Researcher: This site on thiol reductase thioredoxin, from Betaproteobacteria, mixes aromatic rings, exposed backbone and positive charges. How does a small helical binder cover the rings while satisfying the polar groups beside them?

Target: MQLATGHELQNEDVQRHRGLLMLEFGTSWCGYCQAALPNIQTALENFPQVTHIKIEDGKGKRLGRLFSVKLWPTLILLKNGVEIDRLIRPANAEMIKMALSALCQAQQ

Starting binder: NELKKKVYEFYKKVSENSDDVEEFMMRAMSHIEFFKANNPGMSEEEFEKAFIKALIEFIEEELQ

A model of the two together, with the target as the first chain:
């Protein structure tokens, strides 16, 4: 689920991704991000087909800028590289589950 | 006082991770409700004034 990588994810990697992807933009020190962690983990339990990638955002981070991320955490849901939906500071696991269910049912 | 110490530490992290003052302001203000929820002993108005006052002071003292 969580990735350990030596390379920063690029926009091209996102656009070429085949399948279901959830990008979680945020920081480790953001209180909202810390509070959302259990809700995100709970929501993903029933969606193993969704690839979850945590993306550090902030100064000098291009991917968050390209996706116009303003608030943390922001969850961006993509199917075959195309953004289907986004959630900004989702209130609970149920809101995330509903968005993930819709992502799985979305047509490309 | 305790609130001011906590928010200044937060403001430092935000400023270190922001490209400019506008981004700093947006990100710092976007956390006002989080800090309010963690400081329930103050009225909403008193807390918001204290949070914003500390933010302005940080800008004047640290981001000149």
């Amino acid at each position: 689920m969580q990735l350990a990588t030596g390379h920063e994810l690029q926009n091209e990697d996102v656009q070429r991704h085949r399948g279901l992807l959830m990008l979680e933009f945020g920081t480790s020190w953001c209180g909202y991000c810390q509070a959302a962690l259990p809700n995100i983990q709970t929501a993903l339990e029933n969606f193993p087909q969704v690839t979850h990638i945590k993306i550090e955002d902030g100064k000098g981070k291009r991917l968050g800028r390209l996706f116009s991320v303003k608030l943390w955490p922001t969850l961006i849901l993509l199917k075959n590289g195309v953004e289907i939906d986004r959630l900004i500071r989702p209130a609970n696991a149920e809101m995330i589950k509903m968005a993930l269910s819709a992502l799985c049912q979305a047509q490309q | 006082n305790e609130l001011k110490k906590k928010v200044y530490e937060f403001y430092k992290k935000v400023s270190e991770n922001s490209d400019d003052v506008e981004e700093f302001m947006m990100r710092a203000m976007s956390h006002i409700e989080f800090f309010k929820a963690n400081n329930p002993g103050m009225s909403e108005e008193e807390f918001e004034k204290a949070f914003i006052k500390a933010l302005i002071e940080f800008i004047e003292e640290e981001l000149q």

Modeller: All structures and binding changes here are predictions, not measurements. Initially, the binder's first helix rests against target Trp29, its second runs past target Trp72 and Tyr32, and its Asp19 and Glu23 pair with target Arg65.

Researcher: What does the first round, E16N+R27I+H31Y, do?

Modeller: It is predicted to diminish binding, and the binder's placement becomes uncertain. Isoleucine cannot reproduce binder Arg27's salt bridge to target Asp57 or its hydrogen bond to the Lys70 backbone, which may contribute. The start remains the working design.

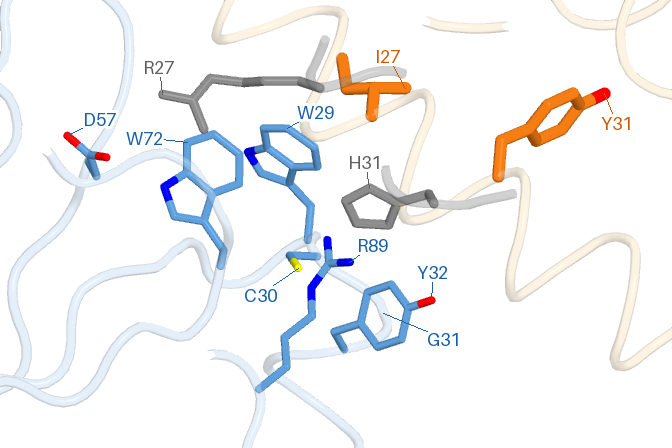
R27I+H31Y overlaid on the earlier pose near target Tyr32, Asp57 and Trp72, with old side chains gray, new ones orange and target residues blue. Here and below, any dashes link polar atoms that lie close in one sampled model; the description keeps to bonds found in a majority of the models.

Researcher: And K13N+N17A+S18A, around the first helix's end?

Modeller: Predicted binding is improved, so this becomes the working design. Binder residues 13 and 17 still touch target Trp29, and Ala17 keeps the backbone hydrogen bond to target Lys59, which needs no particular side chain. Binder Arg27 loses its salt bridge, so the contacts leave the gain unexplained.

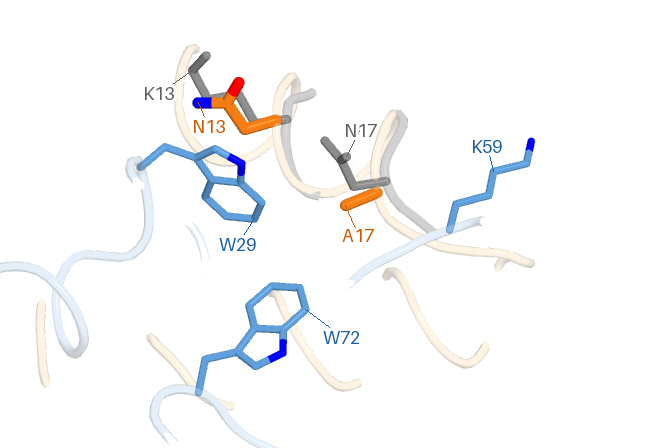
K13N+N17A beside target Trp29, Lys59 and Trp72.

Researcher: What about R27N+E33Y in the second helix?

Modeller: Predicted binding is reduced, with no reliable placement. Binder Arg27 lies against target Trp72 and reaches the Lys70 backbone, and asparagine may be too short for both. Binder Glu33 only grazes target Tyr32.

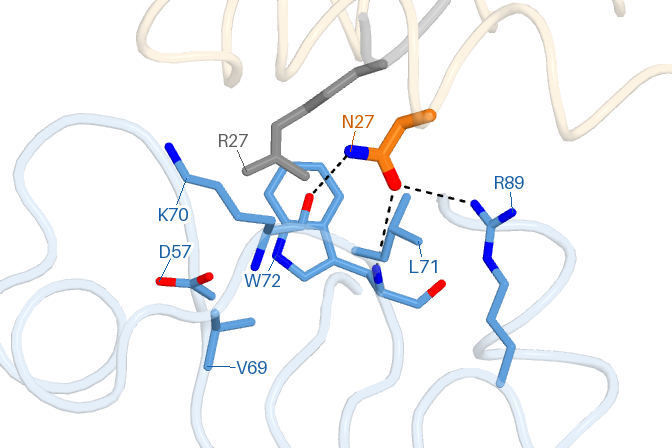
R27N near target Lys70 and Trp72.

Researcher: How does E16L+F34Y fare?

Modeller: The pair is predicted to diminish binding sharply, leaving the pose unresolved. Binder Phe34 covers target Gly31 and Tyr32, while binder Glu16 only brushes target Lys59. Tyrosine adds just a hydroxyl, and neither swap can be singled out.

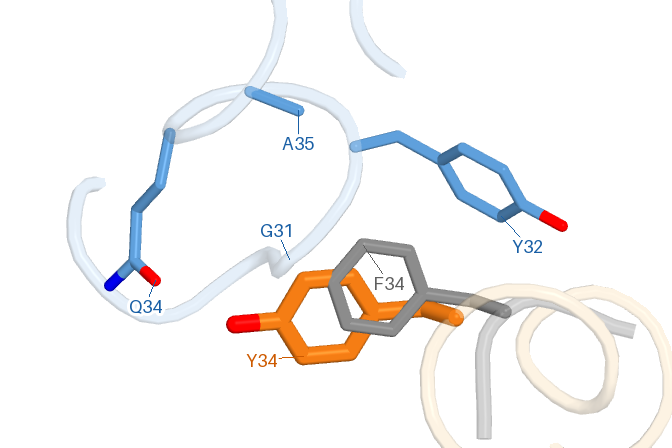
F34Y overlaid on the earlier pose by target Gly31 and Tyr32.

Researcher: And S30L+E33I?

Modeller: Predicted binding is greatly reduced, and no trustworthy pose emerges. Binder Ser30 hydrogen-bonds with target Arg89. Leucine is bulkier and lacks the hydroxyl, so it may suit that polar spot poorly.

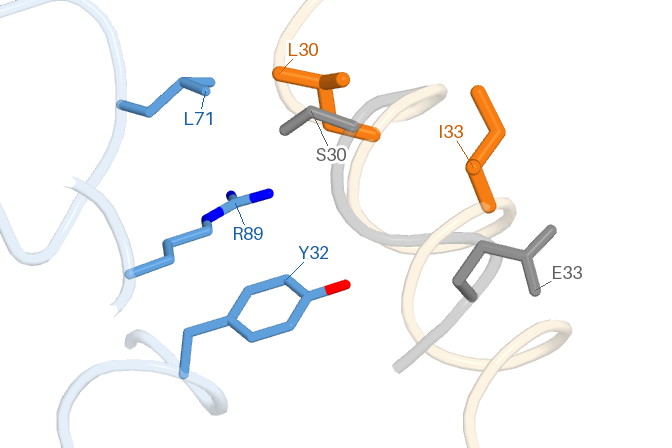
S30L+E33I overlaid on the earlier pose near target Tyr32 and Arg89.

Researcher: What comes of R27L+H31T?

Modeller: Predicted binding is again much reduced, with the placement in doubt. Leucine cannot donate binder Arg27's hydrogen bond, and threonine removes the ring that binder His31 sets against target Tyr32. Either could matter.

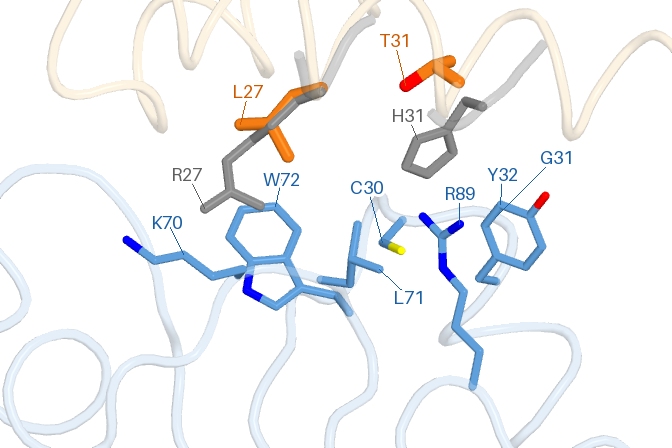
R27L+H31T near target Tyr32, Lys70 and Trp72.

Researcher: And R27W+H31V, at the same positions?

Modeller: These are predicted to diminish binding markedly, without a settled pose. Tryptophan offers target Trp72 a broad ring but may be too large. Valine also removes binder His31's ring and is less comfortable in helices.

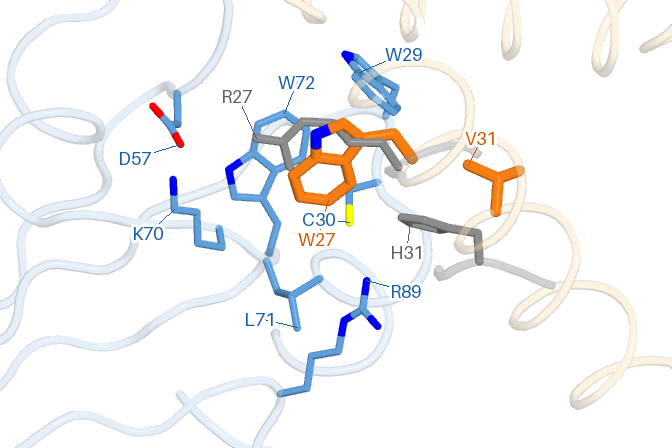
R27W+H31V near target Trp29, Lys70 and Trp72.

Researcher: What does R27M+F34Y give?

Modeller: Predicted binding is reduced, and the arrangement is uncertain. Methionine keeps much of binder Arg27's length but cannot donate to the target's Lys70 backbone. The added hydroxyl at binder position 34 clouds the attribution.

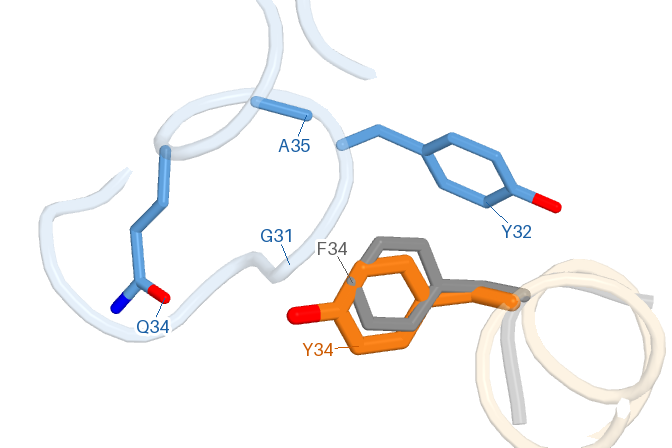
F34Y beside target Gly31, Tyr32 and Ala35.

Researcher: How about H31F+F34V?

Modeller: Predicted binding is strongly reduced, with no dependable pose. Both original binder rings meet target Tyr32. Phenylalanine lacks histidine's polar nitrogens, and valine probably covers less of the patch around target Gly31.

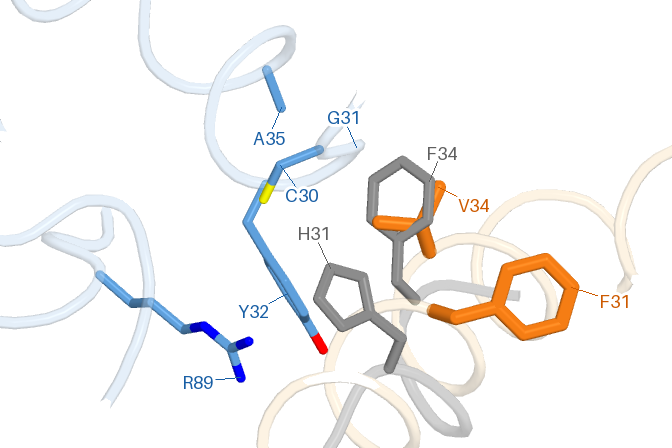
H31F+F34V overlaid on the earlier pose near target Gly31 and Tyr32.

Researcher: And D19Q+R27Q+S30D?

Modeller: The trio is predicted to diminish binding and leaves the placement unclear. Glutamine removes the charge that binder Asp19, in the loop, offers target Arg65, and replaces binder Arg27 against target Trp72. Aspartate might complement target Arg89, but any benefit is hidden.

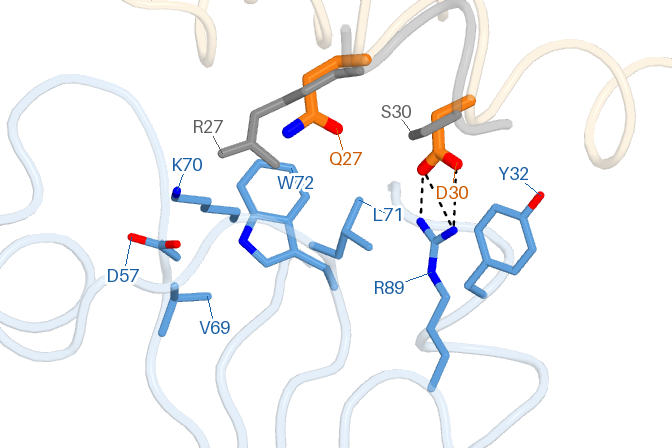
R27Q+S30D near target Trp72 and Arg89.

Researcher: What happens with N13H+F34Y?

Modeller: Predicted binding is reduced, again without a firm pose. Histidine puts a ring where binder Asn13 touches target Trp29. That might fit awkwardly, but Tyr34 could equally be responsible.

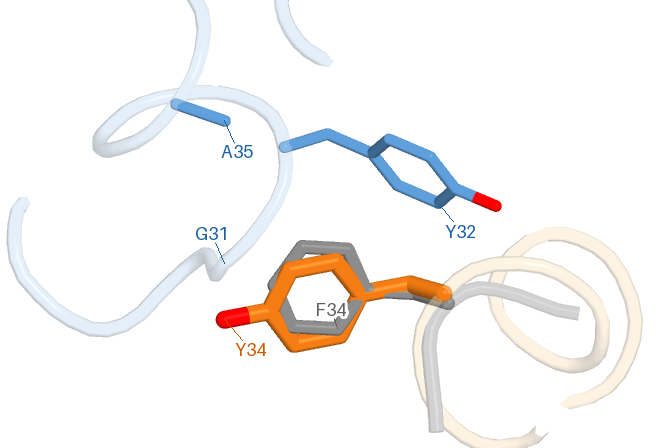
F34Y near target Gly31, Tyr32 and Ala35.

Researcher: And M26Y+R27Y?

Modeller: This pair is predicted to boost binding and is carried forward. Binder Met26 only skims target Lys70 and Leu71, whereas Tyr26 lies against both and takes over Arg27's hydrogen bond to the Lys70 backbone. Binder Tyr27 keeps the Trp72 contact, so the tyrosines seem to divide arginine's jobs.

Elsewhere, binder Asp19 gains contact with target Lys59, and binder His31 with target Trp29 and Cys30. Binder Phe10 leaves Trp29, and Ser30 and Phe34 each lose a hydrogen bond.

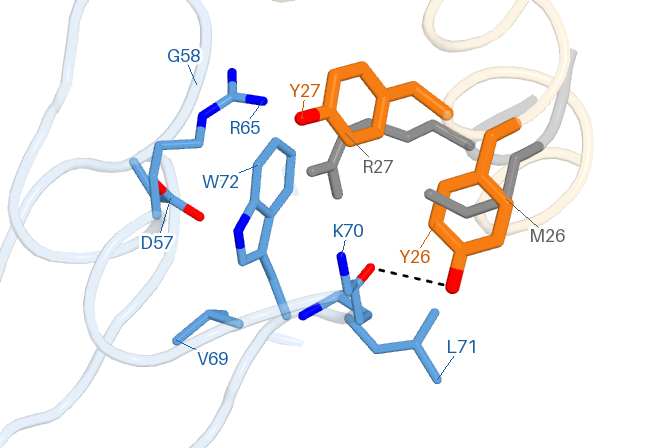
M26Y+R27Y beside target Lys70, Leu71 and Trp72.

Researcher: What about E9K+M25K, one in each of the first two helices?

Modeller: Predicted binding is heavily reduced, though neither position steadily touches the target. Binder Phe10 regains target Trp29, while binder His31 loses both target tryptophans and Phe34 loses target Ala35. Added positive charge or a disturbed binder core might be the cause.

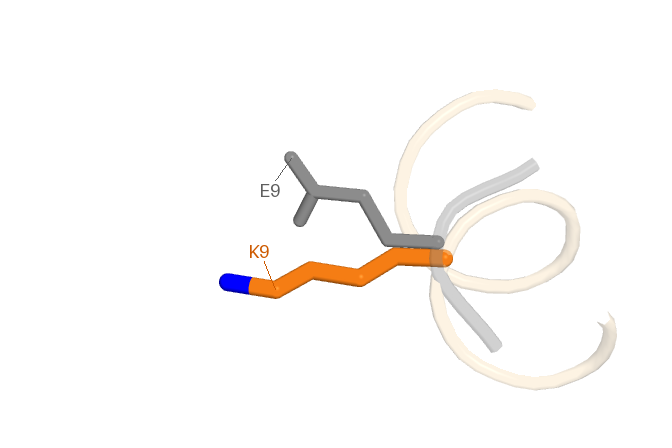
E9K, with no target residue close enough to draw.

Researcher: And I56E+E60K in the third helix?

Modeller: They are predicted to diminish binding. Both lie off the interface, and binder Asp19 loses its contact with target Lys59. Charging an isoleucine position may unsettle the fold, but the contacts establish no cause.

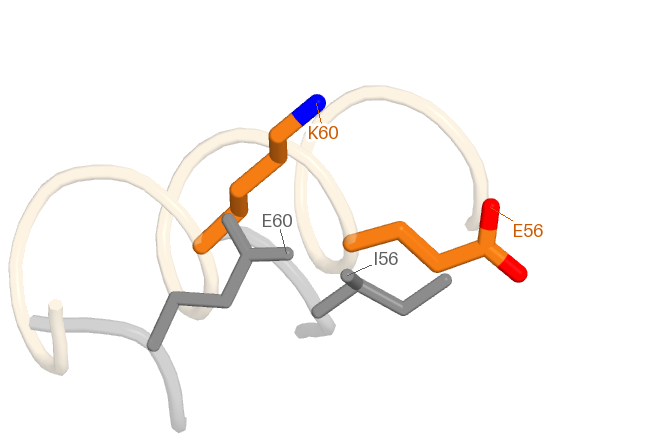
I56E+E60K, with the old binder overlaid on the new pose and no target residue nearby.

Researcher: How does Y26M+F34Y compare?

Modeller: Predicted binding is essentially unchanged, and the working design stays. Binder Met26 touches target Lys70 but loses the hydrogen bond and the Leu71 contact. Binder Tyr34 covers target Gly31, Tyr32 and Ala35 as phenylalanine does. Either both swaps are tolerated here or they offset each other.

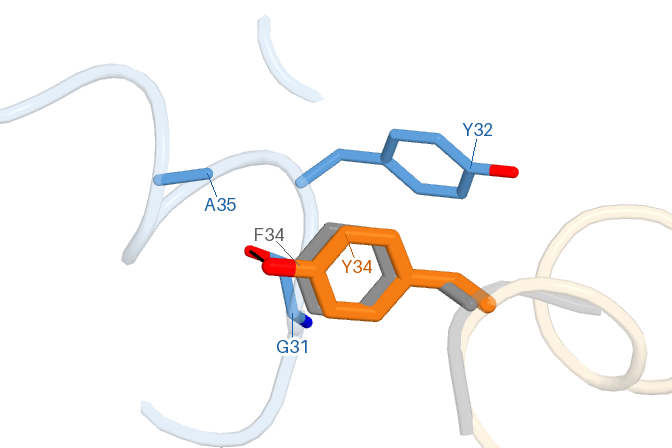
F34Y alongside target Gly31, Tyr32 and Ala35.

Researcher: And E16V+Y26H?

Modeller: Predicted binding is severely reduced, and the pose becomes doubtful. Histidine may fit target Lys70 and Leu71 less well than tyrosine or flexible methionine. Valine, at the binder's edge near target Lys59, could also weaken the first helix.

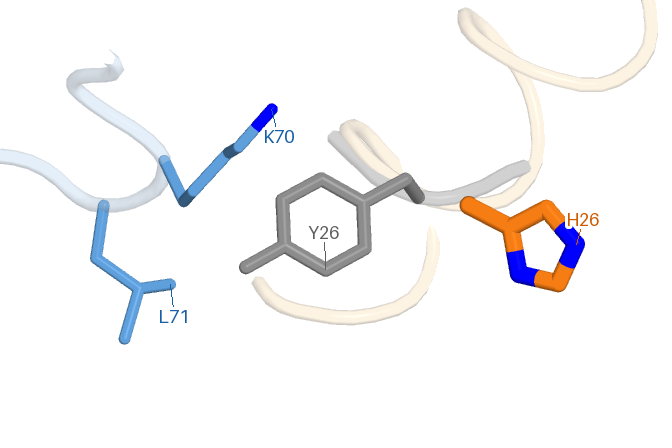
Y26H overlaid on the earlier pose by target Lys70 and Leu71.

Researcher: What does V7L+E16K do in the first helix?

Modeller: Predicted binding is improved, and both swaps are kept. Binder position 7 still makes no steady contact, and 16 still only grazes target Lys59. Binder Phe10 returns to target Trp29, and Phe34 regains its backbone hydrogen bond to target Tyr32. The contacts lost match those lost with E9K+M25K, so they hardly explain either outcome. Leucine may adjust the binder's internal packing.

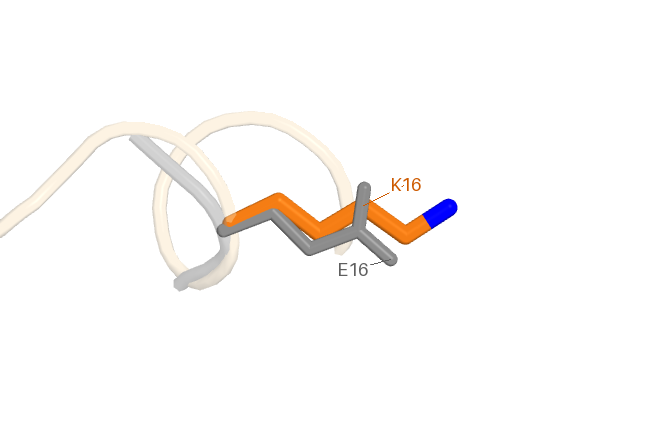
E16K, with no target residue near enough to show.

Researcher: And E33D+N38Q in the second helix?

Modeller: They are predicted to boost binding and join the working design. Binder Asp33 skims target Tyr32 as glutamate does, and position 38 stays clear of the target. Both swaps preserve the chemistry while changing length, and the contacts reveal no reason for the gain.

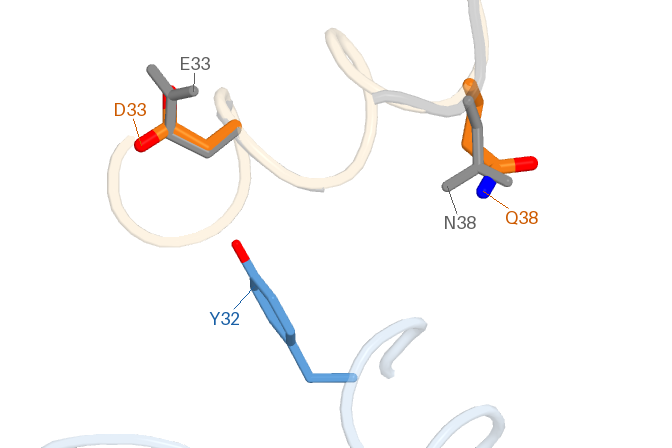
E33D+N38Q with target Tyr32.

Researcher: What about F10Y+Y27L?

Modeller: Predicted binding is greatly reduced. Binder Tyr10 and Leu27 still touch target Trp29 and Trp72 respectively, and a few contacts appear, including another hydrogen bond from binder Ser30 to target Arg89. However, binder Tyr26 loses its bond to the target's Lys70 backbone, and Asp19 leaves target Lys59. Losing the ring at 27 may shift the helix, though the hydroxyl at 10 could also matter.

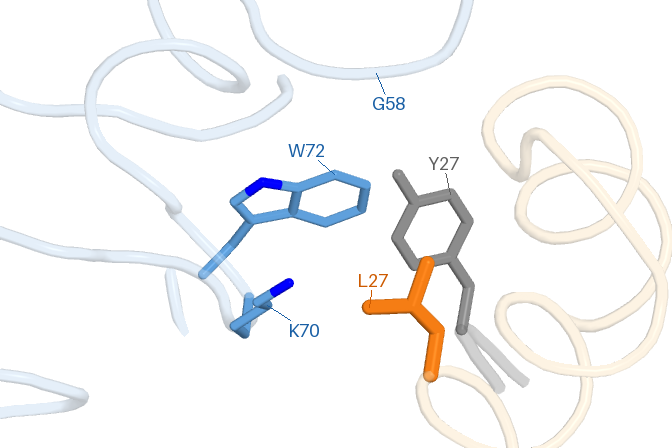
Y27L near target Gly58, Lys70 and Trp72.

Researcher: Which design is best overall?

Modeller: The one carrying V7L+K13N+E16K+N17A+S18A+M26Y+R27Y+E33D+N38Q. Its predicted binding is greatly improved over the start, and its modelled interface is confident.

Final binder: NELKKKLYEFYKNVSKAADDVEEFMYYAMSHIDFFKAQNPGMSEEEFEKAFIKALIEFIEEELQ

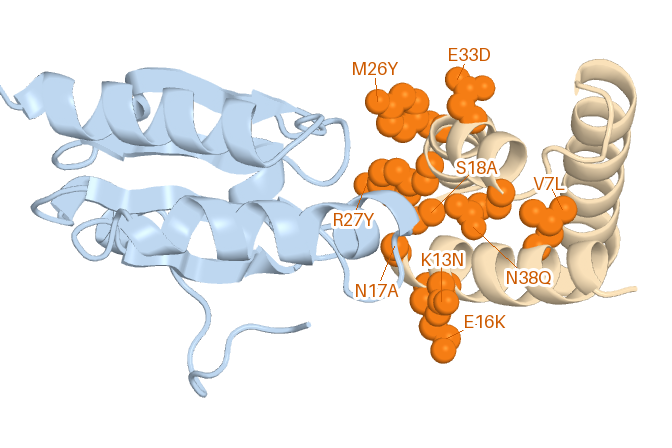
The final complex, with the target pale blue, the binder pale orange and side chains differing from the start as orange spheres.

Researcher: So what does this target want from a binder?

Modeller: The predictions favor surrounding target Trp29 with the binder's hydrophobic Phe10 and Val14 and compact Asn13 and Ala17, with the Ala17 backbone bonded to target Lys59. Acidic binder residues at 19 and 23 answer target Arg65.

Along the binder's second helix, they favor Tyr26 at target Lys70, though methionine passes alongside Tyr34, and Tyr27 against target Trp72. Small, polar Ser30 meets target Arg89, His31 meets target Cys30 and Tyr32, and an aromatic ring at 34 covers target Gly31 and Tyr32.

They discourage aliphatic side chains at binder position 27, replacing Ser30 or His31, shrinking Phe34, and introducing charges at the binder's Met25 or Ile56. Every swap comes with others, so these preferences are inferences from combinations.